The target is a DUF2442 domain-containing protein from Acidobacteriota.

Target sequence: MLERIGYALQKGREVERTLVGIEPFGQMIDLLAILPPEIPLPEIVVESENQIGLDWDEGSRRVLTLTVDDTQYVGFAALIGHEPLYGRVPLAGQIPETVAYLFRRLYPSSILSEPILR

Starting minibinder sequence: SSRKLEIVKILLKFLIRKSEVYGPDEFEKLYEILKKRFGITEEELKELRAEAREEIRKEKAEYNKRN

This is the structural model for those sequences.
Amino acid sequence: MLERIGYALQKGREVERTLVGIEPFGQMIDLLAILPPEIPLPEIVVESENQIGLDWDEGSRRVLTLTVDDTQYVGFAALIGHEPLYGRVPLAGQIPETVAYLFRRLYPSSILSEPILR
Amino acid sequence: SSRKLEIVKILLKFLIRKSEVYGPDEFEKLYEILKKRFGITEEELKELRAEAREEIRKEKAEYNKRN
Repeated sequence: MLERIGYALQKGREVERTLVGIEPFGQMIDLLAILPPEIPLPEIVVESENQIGLDWDEGSRRVLTLTVDDTQYVGFAALIGHEPLYGRVPLAGQIPETVAYLFRRLYPSSILSEPILR
Repeated sequence: SSRKLEIVKILLKFLIRKSEVYGPDEFEKLYEILKKRFGITEEELKELRAEAREEIRKEKAEYNKRN
């Protein structure tokens, strides 16, 4: 079966109708609104009915995905250089420190306005 | 600012591509969420939606030329 084409037209319409709920959509909006201005906007990818992925793909070994769902957490999955990093951290109105670190690794030539001083 | 408007535009392109999934009432709810969250006017949202539809149309036309 084509995973999303043949069978998916029937099931996909019901899944696509609920492809993203209001809660993960709201979480996506909140995350997009707090992205640093130097960071390019991501590609939006629906992963499941309650999961939205935000993808930054700058080529081999320079990829980051943030995942939002109907919780107050953001998942991250990164391959930047030699070491994969993934996990989940709370999303509470500002970019989590781990995610900010991943952005700095992904875009080191982008000058964040100023380094965060302790 | 223009960054906020760019965000609203990518969200609108996402929603337009999925428009057959959402009914008109659920689409109106998402419009209201976008306006409230980003502090944009109805006129600004209307313009961004039109731009998003035009960009989608151009992308489809470019794909058809290649095939």

All structures and effects on binding described here were computed, not measured, and reflect how a predictive model judged the interface.

With p.Phe14Tyr, the modelled interface deteriorated. Phe14, on the binder's first helix, had rested against the target's Val20, Phe25, Ile44 and Val46, and tyrosine kept all of these except Phe25. The added hydroxyl probably suited this nonpolar patch poorly. The starting design remained the current lead.

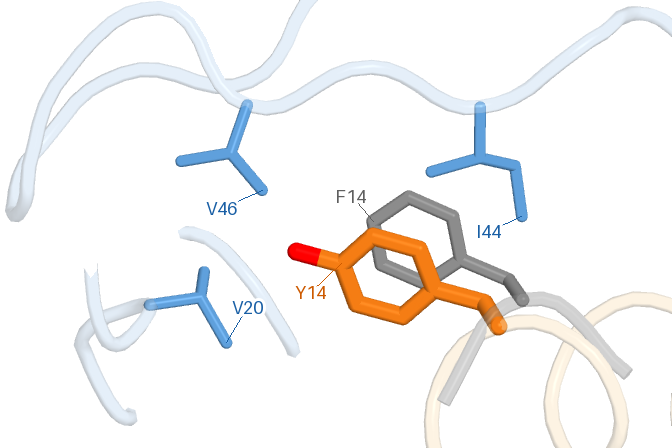
Close-up of p.Phe14Tyr with target Val20, Ile44 and Val46, showing the old side chain in gray, the new one in orange and target residues in blue. Throughout, dashed lines are the polar contacts of just the one model drawn; the description keeps to bonds found in a majority of the models.

The substitution p.Phe14Ser was strongly disfavored by the calculation. The binder could no longer be placed reliably, so no new contacts could be read. Serine is small and polar, and presumably left bare the hydrophobic surface that the ring had covered.

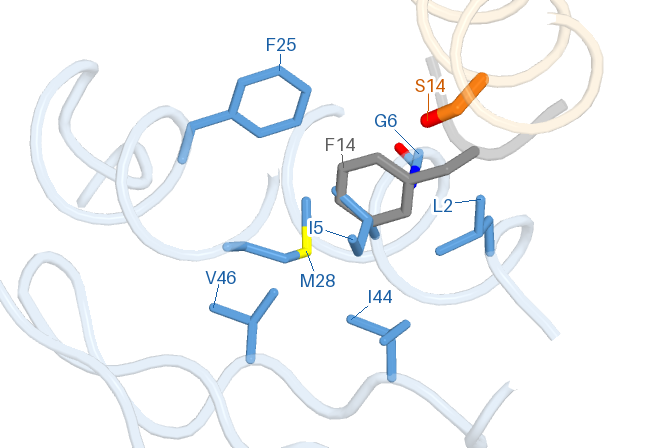
Position 14 in p.Phe14Ser, with target residues including Phe25, Met28, Ile44 and Val46.

The modelled interaction got stronger with p.Tyr22His. Tyr22, on the first helix, had made no consistent contact with the target. Histidine lay along the target loop of Arg17, Thr18 and Leu19 and hydrogen-bonded to the backbone of Arg17, while binder Ile10 gained contact with target Leu32. A compact ring with polar nitrogens plausibly fitted an exposed loop better. This variant became the current lead.

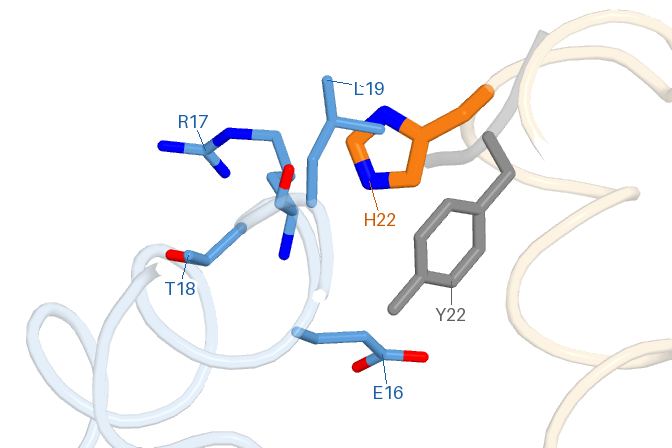
The p.Tyr22His site beside target Glu16, Arg17, Thr18 and Leu19.

The variant p.Arg3Tyr was expected to be a weaker binder and was dropped. Near the start of the first helix, Arg3 had hydrogen-bonded to the backbone of target Pro36 and Ile39. Tyrosine preserved the contacts with target Pro37 and Leu41 but made neither bond, and binder Leu11 lost touch with target Phe25. Arginine's reach and multiple donor groups likely served this loop's carbonyls in a way tyrosine could not.

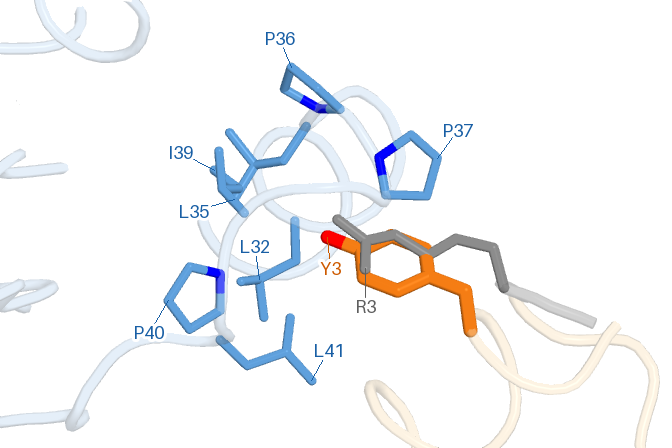
Close-up of p.Arg3Tyr with target Pro36, Pro37, Ile39 and Leu41.

When p.Phe14Lys was combined with p.Lys46Glu, the modelled interface deteriorated sharply, leaving no dependable binding pose. Lys46, on the binder's third helix, had had no stable target contact, whereas Phe14 had covered four hydrophobic residues. Putting a charge in place of that ring was the likelier cause, although the two substitutions were not separated.

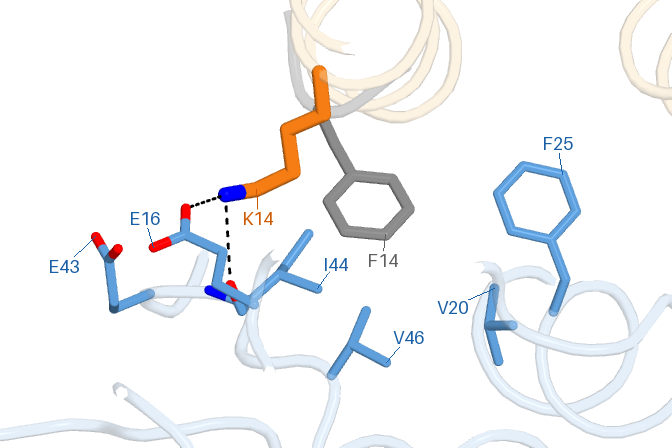
The p.Phe14Lys site, with target Val20, Phe25, Glu43, Ile44 and Val46.

On its own, p.Lys18Glu left the modelled interaction about the same, and the current lead stood. Lys18, on the first helix, had hydrogen-bonded to the backbone of target Val15, Glu16 and Thr18. Glutamate, which cannot donate such bonds, only grazed target Val20 and Val46, and binder His22 lost its bond to target Arg17. The contacts did not explain why these losses cost so little.

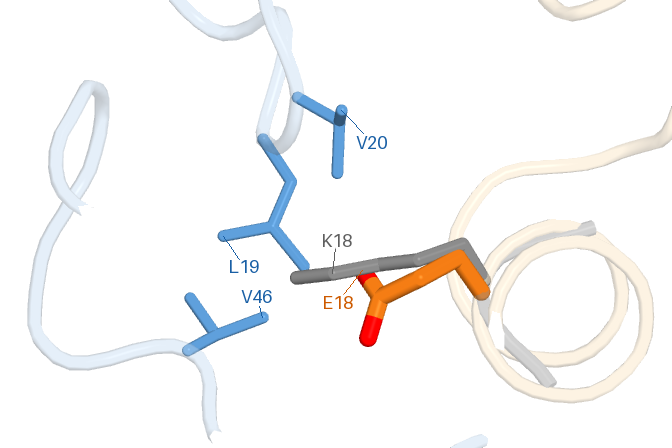
Close-up of p.Lys18Glu near target Leu19, Val20 and Val46.

The calculation heavily disfavored p.Leu11Trp together with p.Ile33Met, and the binder's position became uncertain. Leu11, on the first helix, had fitted among target Phe25, Met28, Ile29 and Leu32, while Ile33, on the second, had met target Ile22 and Phe25. Tryptophan may have been too bulky against the target helix, but neither substitution was tested alone.

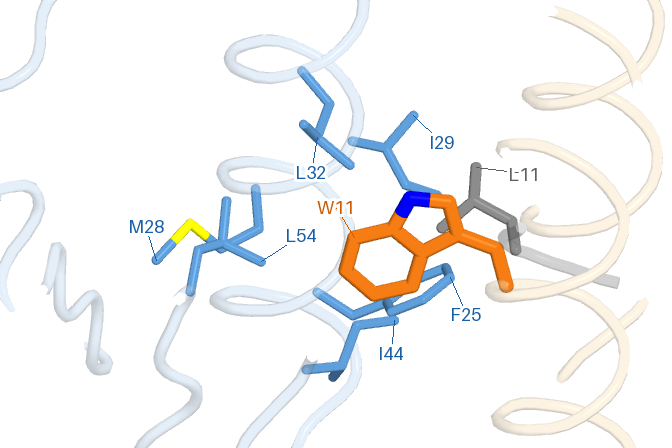
The p.Leu11Trp site among target Phe25, Met28, Ile29 and Leu32.

Pairing p.Phe14Trp with p.Arg37Tyr made the modelled interaction much weaker. Tryptophan reached the same four target residues as Phe14. On the binder's second helix, Arg37 had formed a salt bridge with target Asp30 and a hydrogen bond to the backbone of Gly26; tyrosine instead hydrogen-bonded to Asp30 and touched Ile29 and Ala33. Binder Ile10 also lost target Leu32, and binder Lys18 its bond to target Thr18. The missing charge pair, the larger ring at position 14, or both could have been responsible.

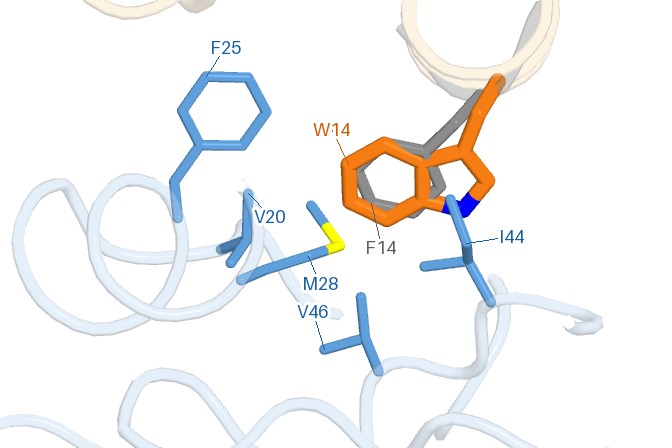
Close-up of p.Phe14Trp with target Val20, Phe25, Met28, Ile44 and Val46.

A variant carrying p.Ile10Phe and p.Phe14Lys was expected to bind more weakly than the current lead. At position 10, one helical turn from 14, phenylalanine kept target Leu41 and Ile44 but lost Leu32. Lysine gave up the whole hydrophobic patch for a salt bridge with target Glu43, and contacts shifted on both binding helices. An exposed charge pair was probably poor compensation for a buried ring, though this variant alone could not apportion the loss.

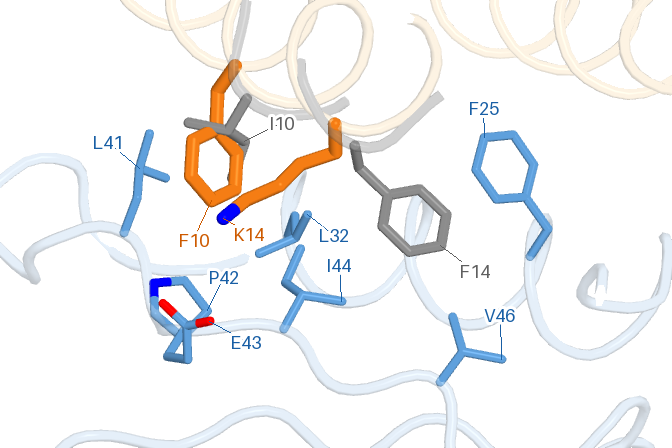
The substitutions p.Ile10Phe and p.Phe14Lys, with target Phe25, Leu32, Leu41, Glu43 and Ile44.

With p.Arg3Leu and p.Phe14Tyr, the modelled interface deteriorated severely. Leucine made no backbone hydrogen bonds and touched only target Leu41. Tyrosine left target Phe25, Ile44 and Val46, lying instead against Leu9 and Val20 and bonding to the Val20 backbone. Binder Ile10 and Leu11 also lost hydrophobic contacts. The drop exceeded that from p.Phe14Tyr alone in the starting design, suggesting that removing Arg3 added to the damage.

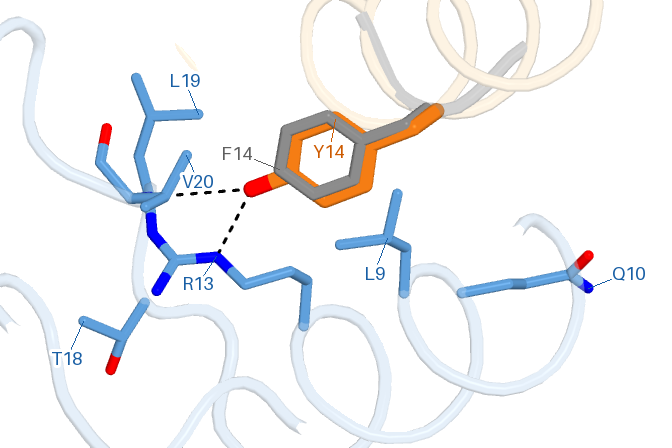
The p.Phe14Tyr site with target Leu9, Thr18, Leu19 and Val20.

The calculation was indifferent to p.Val21Leu, which was not kept. Valine, late in the first helix, had touched target Arg17, and leucine touched Glu16 instead. Next to these charged residues, extra hydrocarbon apparently had little to gain.

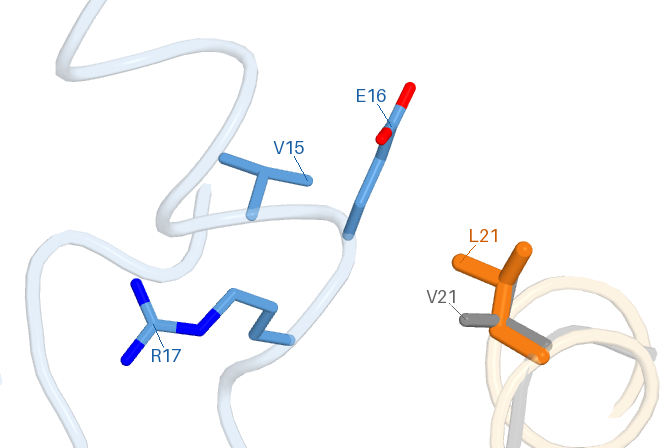
Close-up of p.Val21Leu beside target Val15, Glu16 and Arg17.

Introduced alone, p.Ile10Phe improved the modelled interface. The ring retained isoleucine's contacts with target Leu32, Leu41 and Ile44 and extended to Pro42, and binder Glu6 now met Leu41. Fuller coverage of this nonpolar surface seemed to outweigh three losses: binder Arg3's bond to target Pro36, Ile7's contact with target Leu41, and Leu11's with target Phe25. The result also pointed to Lys14 as the liability in the earlier pairing. This variant became the current lead.

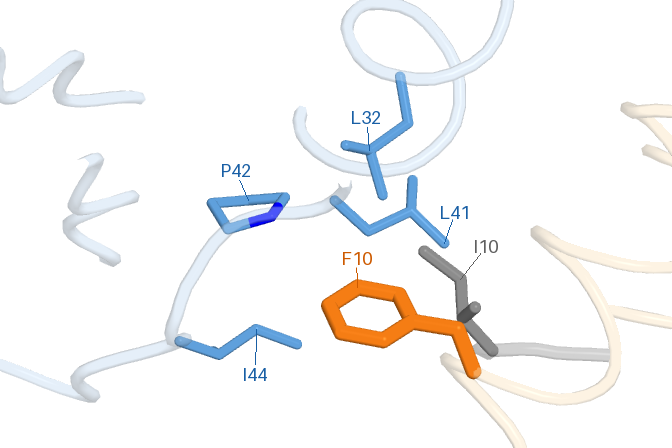
The p.Ile10Phe site with target Leu32, Leu41, Pro42 and Ile44.

The modelled interaction got weaker with p.Phe10Val plus p.Val21Tyr, and both were discarded. Valine reached target Leu41 and Ile44 but no longer Leu32 or Pro42, while tyrosine added target Arg17 to the contact with Glu16. Binder Arg3 and Ile7 recovered their lost contacts, and Lys18 touched target Val46. A smaller side chain at position 10 was the plausible cause, although tyrosine's effect was not isolated.

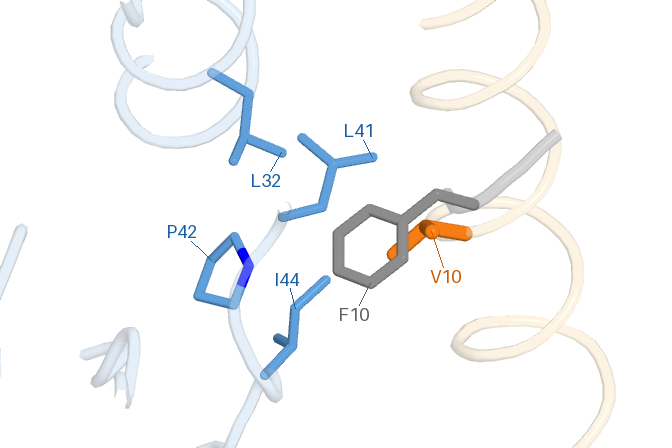
Close-up of p.Phe10Val with target Leu32, Leu41, Pro42 and Ile44.

The combination of p.Lys18Glu and p.Phe38Met was favored by the calculation. Glutamate exchanged lysine's backbone bonds to target Val15 and Thr18, and its contact with Val20, for a salt bridge with Arg17. Methionine, on the second helix, met target Ile29 as phenylalanine had. On that helix, Phe27, Leu34 and Arg37 gained contacts with target Leu19, Ile29 and Gly26, respectively. Binder Leu30 lost target Val20, and His22 a bond to target Glu16.

The flexible methionine may have let the second helix settle, and the new charge pair may have helped. Neither could be credited alone, since p.Lys18Glu had been neutral in an earlier background and p.Phe38Met was never tested singly. Both were carried into the current lead.

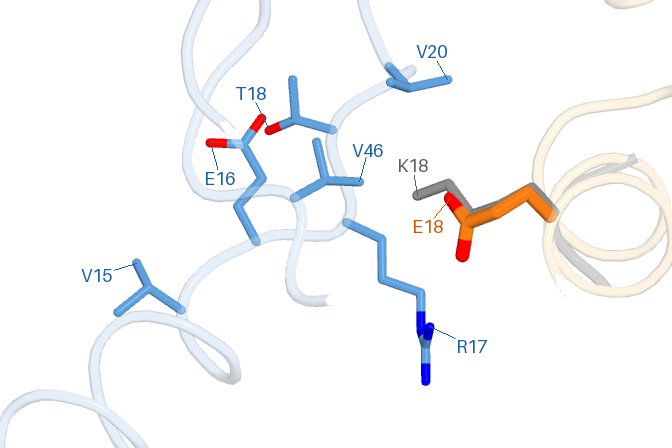
The p.Lys18Glu site with target Val15, Glu16, Arg17, Thr18 and Val20.

With p.Leu30Met, the modelled interface was essentially unchanged, and leucine stayed. Leu30, on the second helix, had lain against target Ile22 and Phe25; methionine kept both and added Val20 and Gly21. The wider reach brought no predicted benefit, perhaps because leucine already covered the important nonpolar surface.

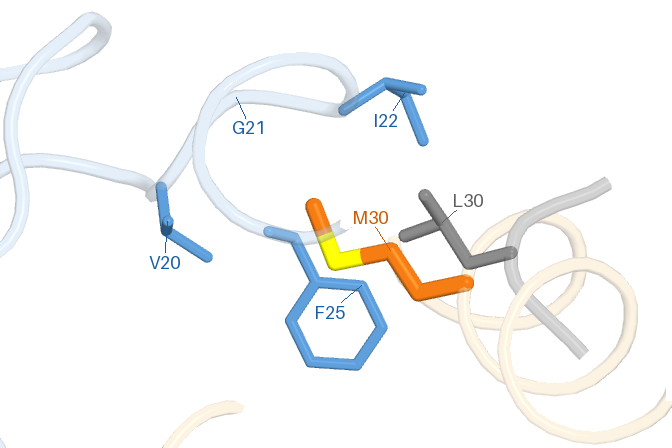
Close-up of p.Leu30Met with target Val20, Gly21, Ile22 and Phe25.

Retested in the current lead, p.Val21Leu was expected to bind about equally well and was not adopted. Leucine only brushed target Arg17, which valine had contacted, and binder Glu18 lost its salt bridge to that residue. The lack of a penalty suggested that the bridge contributed little.

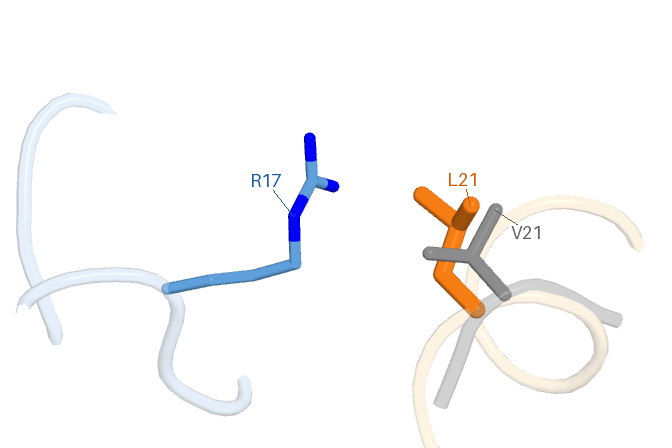
The p.Val21Leu site beside target Arg17.

The best design overall carried p.Ile10Phe, p.Lys18Glu, p.Tyr22His and p.Phe38Met. It had a confidently modelled interface and was expected to be a much stronger binder than the starting design.

Final sequence: SSRKLEIVKFLLKFLIRESEVHGPDEFEKLYEILKKRMGITEEELKELRAEAREEIRKEKAEYNKRN

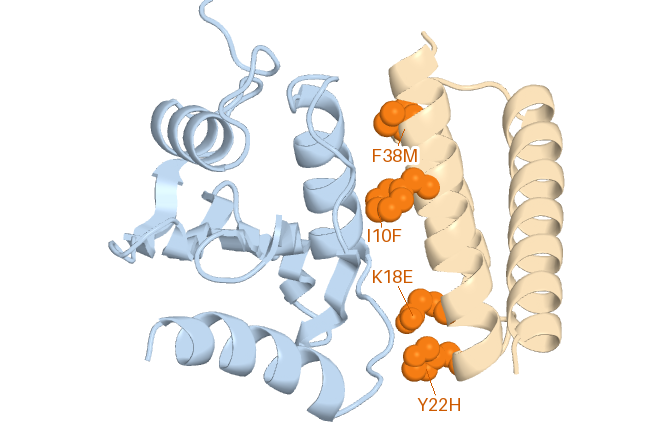
The whole final complex, with the target in pale blue, the binder in pale orange and side chains that differ from the start as orange spheres.

Overall, the predictions favored a binder that covered the target's hydrophobic surface with well-sized nonpolar side chains. They preferred phenylalanine at binder position 14, against target Val20, Phe25, Ile44 and Val46, and at position 10, across Leu32, Leu41, Pro42 and Ile44. Binder Leu11 and the second helix's Leu30, Ile33, Leu34 and Met38 covered the target helix from Ile22 to Leu32, with methionine equally acceptable at position 30.

Around that core, the calculations favored arginine at binder position 3 for the target backbone near Pro37 and Ile39, and histidine at 22 for the loop from Arg17 to Leu19. Binder Arg37 paired with target Asp30, though its value was never isolated. Position 21 accepted valine or leucine, and 18 accepted lysine or glutamate. The predictions argued against small, hydroxyl-bearing or charged residues at 14 and against losing the arginine at 3. Less certainly, because these came only in pairs, they also discouraged valine at 10 and tryptophan at 11 or 14.